Editing a minibinder against a bacterial response regulator

The target is a response regulator receiver and ANTAR domain protein from Alphaproteobacteria, and the sequence may cover just one domain.

Target: MVGKRRVLVIEDEYLTAMDLTETLEELGFDVCGIARTEDEAVEVAALEHPDLITADVRLLDGDGITAVRRITAASPVPVVYISSSDADLNERAPQAIRVGKPFNAAMISQAIETALRAAPRANR

Starting binder: MKYKTVKEMADALEKVANGELELSSKEVAELGKRLFNSGGAMILKFKKILKAAYKALMEELAKQQ

The starting design is a 65-residue helical minibinder. From helix 2, its Phe36 lies against the target's Asp12, Glu13, Tyr14, Ala17, Ile34 and Arg36. From helix 3, Ile43 and Leu44 cover target residues 32 to 34 and Arg36. Helix 4 follows a target helix, with Leu50 and Tyr54 near the target's Tyr14 and Met18, and Lys47, Lys51 and Lys55 forming salt bridges to its Glu22 and Glu25.

The structures and binding effects here may be plausible, but all are computed and none is measured. Each mutant is made from, and compared with, the best design so far, called the incumbent. Residues belong to the binder unless assigned to the target.

1. Which binds more tightly, the Gly32Met, Phe36Met mutant or the incumbent? Prediction: the incumbent, by far. Gly32 only grazes the target's Tyr14, while Phe36 has broad contacts, and the mutant cannot be placed reliably. Crowding at 32 or loss of the ring at 36 could be responsible.

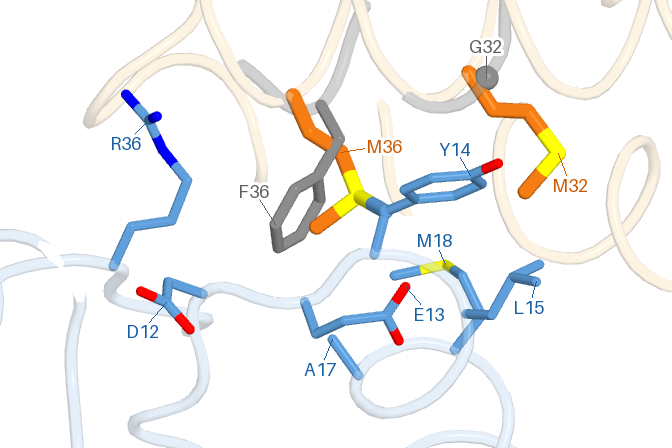
Gly32Met and Phe36Met near the target's Asp12, Tyr14 and Arg36, with old side chains gray, new ones orange and target residues blue. Throughout, dashed lines are the polar contacts of just the one model drawn; the text follows the consensus of the predictions, so the two can differ.

2. Is the Phe36Leu mutant better, worse or tied? Prediction: far worse. This edit alone leaves the binding position uncertain. Leucine is hydrophobic too, so the surface between the target's Tyr14 and Arg36 probably needs the reach and flat face of the phenyl ring.

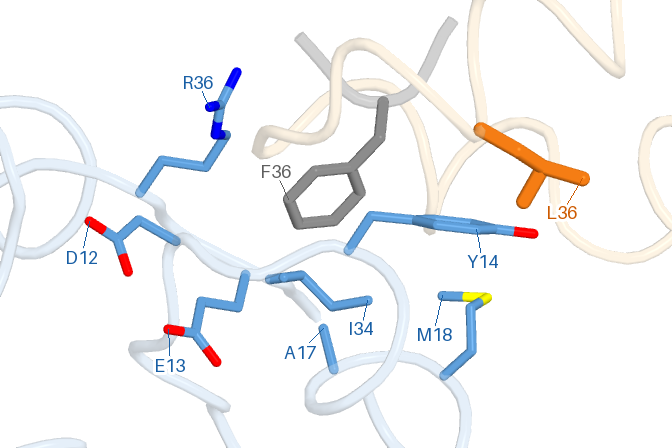
Phe36Leu beside the target's Tyr14, Ala17, Ile34 and Arg36.

3. Is Phe36Tyr with Leu50Trp a favourable change for binding? Prediction: no, unfavourable. Phe36 and Leu50 both touch the target's Tyr14, and enlarging them leaves no dependable arrangement. Tyrosine adds a hydroxyl that may lack a partner, and tryptophan adds considerable bulk, but their effects cannot be separated.

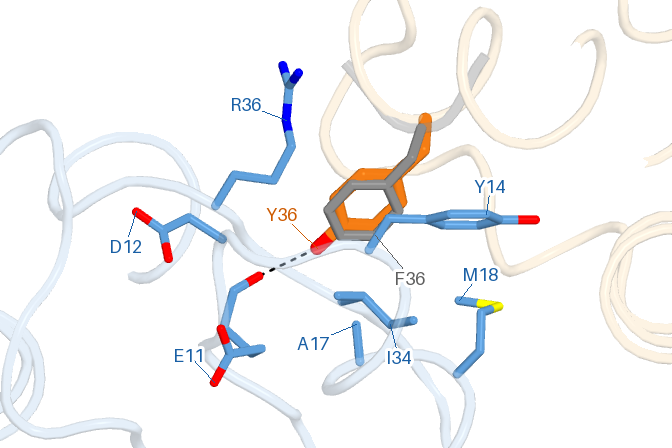
Phe36Tyr among the target's Glu11, Asp12, Tyr14 and Arg36.

4. What, briefly, do Asn37Gln and Tyr54Ile do to binding? Prediction: a steep decline. Asn37 makes a backbone hydrogen bond to the target's Arg36, and Tyr54 spreads over its Leu15, Met18 and Asp19. The mutant has no trustworthy placement. Shorter isoleucine may leave that patch uncovered, though glutamine could contribute too.

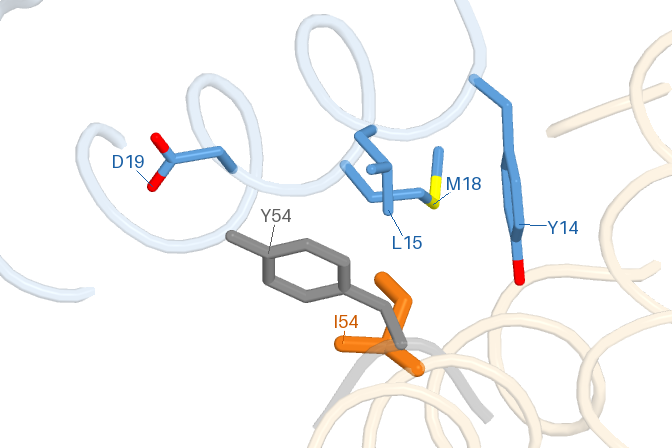
Tyr54Ile facing the target's Tyr14, Leu15, Met18 and Asp19.

5. Does Asp11Glu make the binder stick better? Prediction: no, binding stays roughly where it is. This helix 1 position has no lasting contact with the target in either form, and the edit preserves its charge. The incumbent stays.

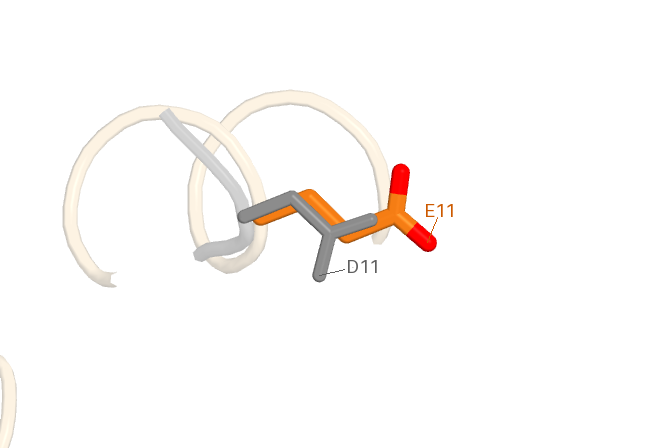
Asp11Glu, with the old binder laid onto the new pose and no target residue close enough to draw.

6. Do Asn37Asp and Met42Asn make a better or a worse binder? Prediction: a better binder, and both edits carry forward. Asp37 keeps the backbone hydrogen bond to the target's Arg36, position 42 still has no steady contact, and Phe36 gains the target's Met18. A negative charge near arginine may help, as may replacing a greasy side chain, but neither edit is tested alone.

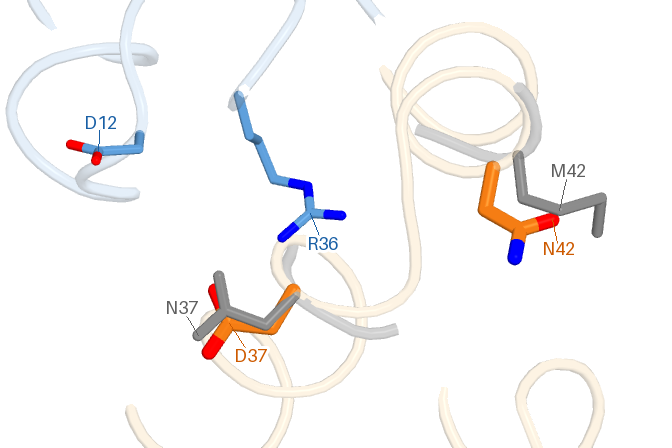
Asn37Asp and Met42Asn with the target's Asp12 and Arg36.

7. Which binds more tightly, the Lys33Gln mutant or the incumbent? Prediction: the mutant, which becomes the incumbent. Lys33 only brushes the target's Tyr14, whereas Gln33 rests against it and hydrogen bonds to the target backbone at Asp12 and Tyr14. An amide can both donate and accept hydrogen bonds, which probably suits this exposed backbone. Phe36 also gains the target's Glu11, although it and Leu50 lose the target's Met18.

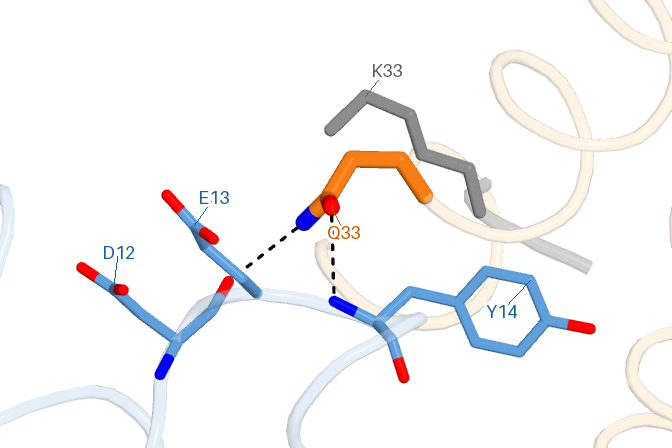
Lys33Gln beside the target's Asp12, Glu13 and Tyr14.

8. Does the Val28Trp, Phe36Asn mutant rate as better, worse or tied? Prediction: much worse. Val28 lies at the fringe of the target's Tyr14, while Phe36 is well surrounded, and the mutant's position is unresolved. Small, polar asparagine seems a poor substitute for the ring, although the bulky tryptophan may also interfere.

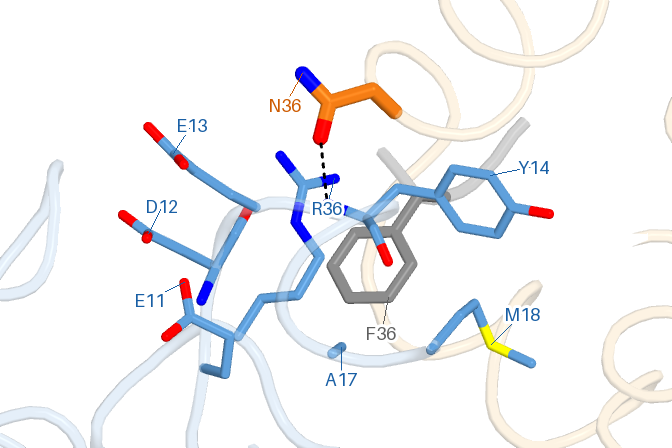
Phe36Asn among the target's Asp12, Tyr14, Ala17 and Arg36.

9. Are Ala29Val and Gln33His favourable for binding? Prediction: no, strongly unfavourable. Val29 merely skims the target's Tyr14 and Leu15. His33 still lies against that tyrosine but makes neither of glutamine's hydrogen bonds. The rigid ring may be unable to reach the target backbone, though valine's share in the loss is unknown.

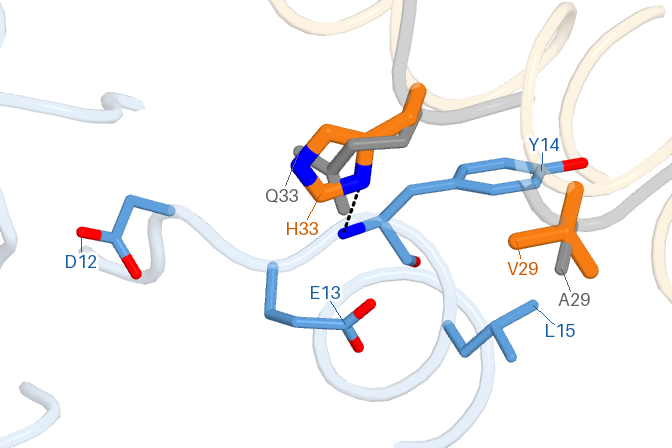
Ala29Val and Gln33His near the target's Asp12, Tyr14 and Leu15.

10. In short, what is the binding consequence of Leu50Arg? Prediction: a large decline. Leu50 contacts the target's Tyr14, while Arg50 instead lies along its Met18 and Thr21 and forms salt bridges with its Glu22 and Glu25. Ile43 and Leu44 gain contacts, but Gln33 loses its hydrogen bonds and Phe36 loses the target's Glu11. In this setting, the gains apparently fail to repay the losses.

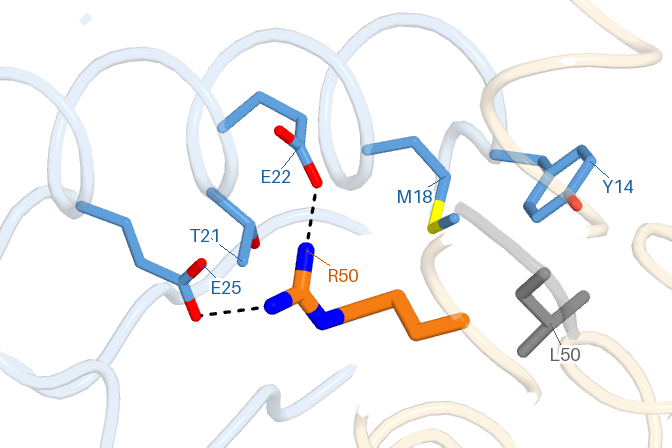
Leu50Arg with the target's Tyr14, Met18, Glu22 and Glu25.

11. Does Met58Lys help the binder hold the target? Prediction: no, binding is about the same. Met58 has no steady contact, whereas Lys58 forms a salt bridge with the target's Glu22, and Ala29 gains the target's Leu15. An exposed charge pair may add little because water competes for both partners. The edit is not kept.

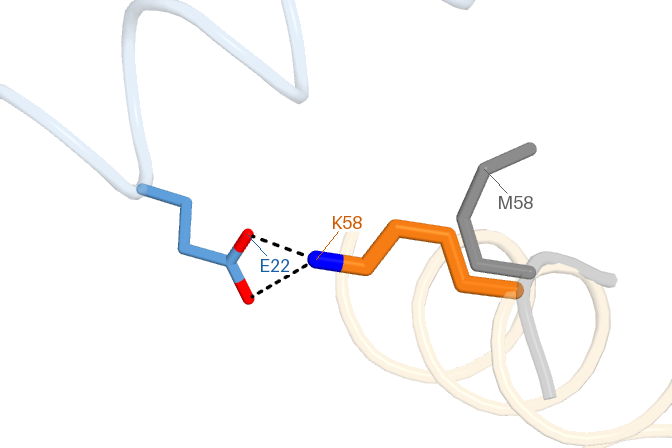
Met58Lys and the target's Glu22.

12. Do Phe36Glu and Ala53Asp make the binder better or worse? Prediction: far worse. Acids replace the well-packed ring and an alanine at the edge of the target's Tyr14, and no convincing complex emerges. Either could be repelled by this acidic face, where Phe36 normally meets the target's Glu11, Asp12 and Glu13.

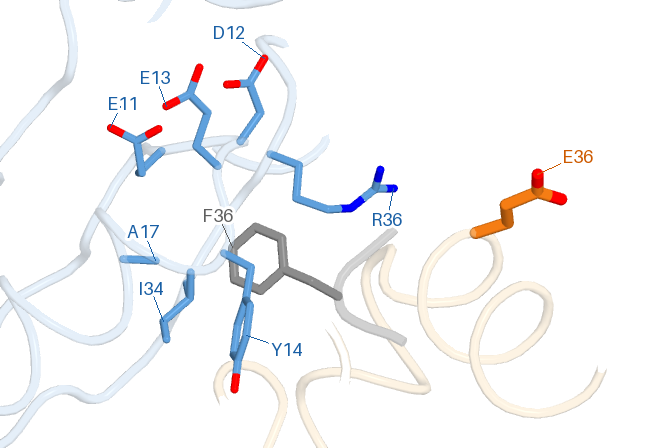
Phe36Glu laid onto the earlier design's pose, near the target's Glu11, Asp12, Glu13 and Arg36.

13. Which holds the target more tightly, the Lys47Tyr, Ala53Ile mutant or the incumbent? Prediction: the incumbent. Tyr47 trades lysine's salt bridge with the target's Glu25 for a hydrogen bond, and adds contact with the target's Met18. Ile53, like alanine, hardly reaches the target's Tyr14, and Phe36 loses the target's Glu11. The missing charge may matter, but so may the isoleucine.

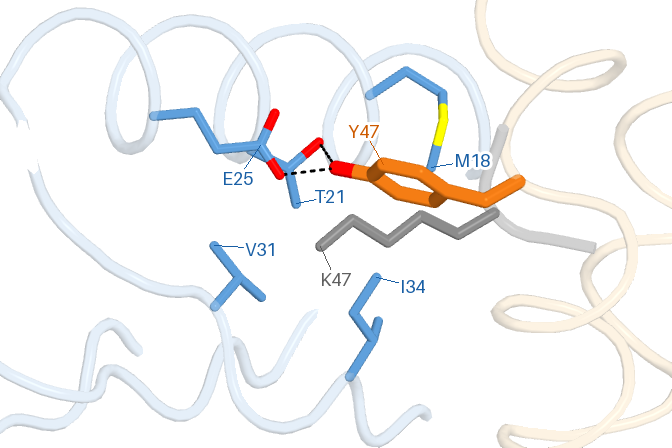
Lys47Tyr beside the target's Met18, Thr21 and Glu25.

14. Is Ala53Ile alone better, worse or tied? Prediction: worse. The larger side chain still only grazes the target's Tyr14, and Phe36 again loses the target's Glu11. These small changes do not clearly explain the result, but the previous mutant's decline need not come from Tyr47.

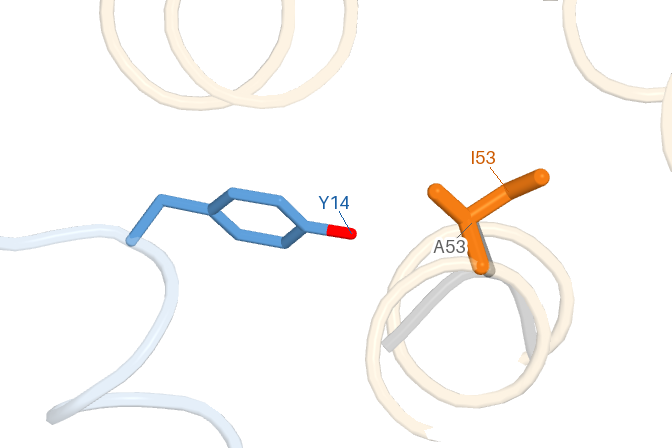
Ala53Ile next to the target's Tyr14.

15. Is Phe36Arg with Lys47Leu favourable for binding? Prediction: no, very unfavourable. The edits remove both the ring and the salt bridge to the target's Glu25, and the binder has no reliable seat. Arginine might complement the nearby acids, but it would also approach the target's own Arg36. Either edit could do the damage.

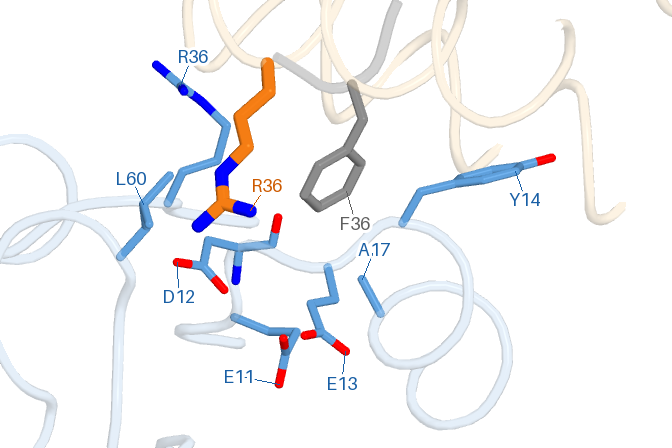
Phe36Arg laid onto the earlier design's pose, near the target's Glu11, Asp12, Tyr14 and Arg36.

16. What, do Leu50Arg and Ala53Pro do to binding? Prediction: improvement, and both carry forward. The binder shifts on the target. Arg50 leaves the target's Tyr14 to lie along its Met18, Thr21 and Glu22, bridging to Glu22 and Glu25. Pro53 and Leu44 now meet the target's Met18, Ala41 meets its Arg36, and Asn42 hydrogen bonds to the backbone of its Ile34. As with Leu50Arg alone, Gln33 loses its hydrogen bonds and Phe36 loses the target's Glu11. Proline, which can bend a helix, may allow a placement where arginine pays off, but it is not tested with Leu50.

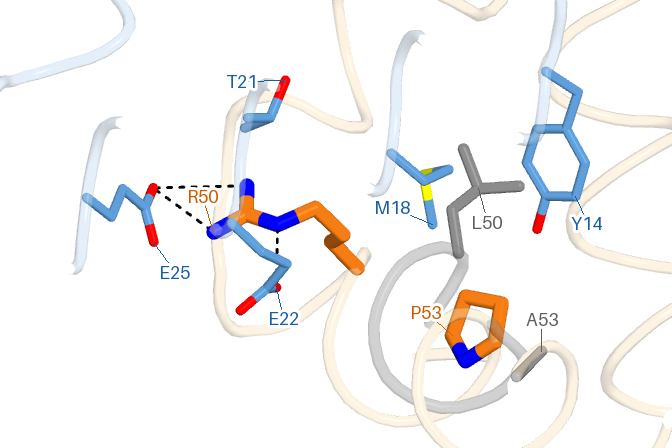
Leu50Arg and Ala53Pro facing the target's Met18, Thr21, Glu22 and Glu25.

17. Do Ala41Leu and Lys47Leu make the binder stick better? Prediction: no, binding is much worse. In the incumbent, Ala41 sits against the target's Arg36, and Lys47 pairs with its Glu22 and Glu25. The mutant cannot be positioned with any certainty. Leucine may be too large at 41, and it cannot supply the charge at 47.

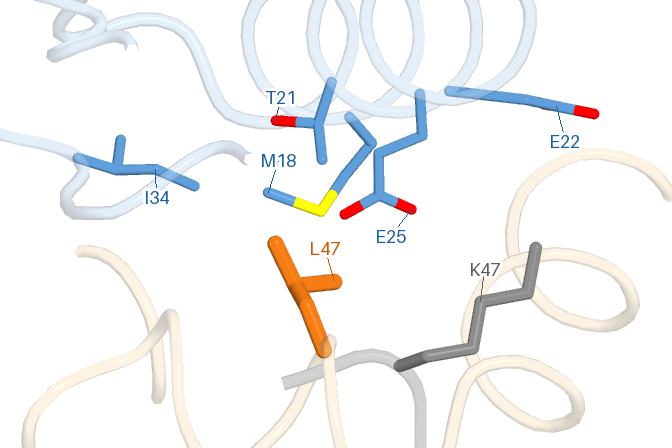
Lys47Leu near the target's Met18, Glu22 and Glu25.

18. Do Gly32Phe and Leu61Phe yield a better or a worse binder? Prediction: a far worse one. Gly32 skirts the target's Tyr14 and Leu61 rests against its Leu15, but with two rings added the complex is poorly defined. Crowding is a likely cause. Both mutants that enlarge Gly32 fare badly, although each carries a second edit.

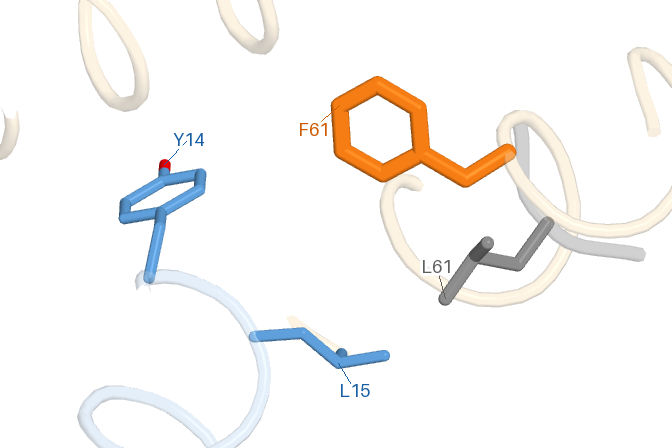
Leu61Phe laid onto the earlier design's pose, beside the target's Tyr14 and Leu15.

The best design overall is mutant 16, which carries Lys33Gln, Asn37Asp, Met42Asn, Leu50Arg and Ala53Pro. It is predicted to bind far better than the starting design, and its interface is modelled with confidence.

Final binder: MKYKTVKEMADALEKVANGELELSSKEVAELGQRLFDSGGANILKFKKIRKAPYKALMEELAKQQ

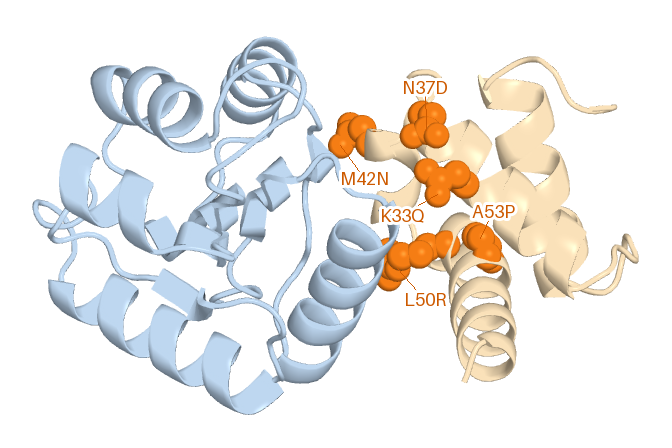
The whole final complex, with the target pale blue, the binder pale orange and side chains that differ from the start as orange spheres.

What does this target want from a binder? The predictions favor phenylalanine at 36, against the target's Asp12, Glu13, Tyr14, Ala17 and Arg36. Every mutant replacing it does worse, although only leucine is tested alone. Nearby they favor glutamine at 33, which still touches the target's Tyr14 in the final design, and the pair Asp37 and Asn42, which hydrogen bond to the target's Arg36 and Ile34 respectively.

Along the target's helix, they favor positive charge from Lys47 and Arg50 facing its Glu22 and Glu25, with Arg50 helping only in the company of Pro53. Largely hydrophobic side chains at Leu44, Pro53, Tyr54, Leu57 and Leu61 cover the target's Tyr14, Leu15 and Met18. Lys45 adds a hydrogen bond to the backbone of the target's Cys32 and a salt bridge with its Glu48, though this position is never edited.

The predictions argue against replacing Phe36 or putting isoleucine at 53. Less firmly, because the edits come in pairs, they discourage bulk at 32 and 41, removing the charge at 47 and shortening Tyr54. They also suggest that a new salt bridge is not enough by itself, since its value seems to depend on how the rest of the binder sits.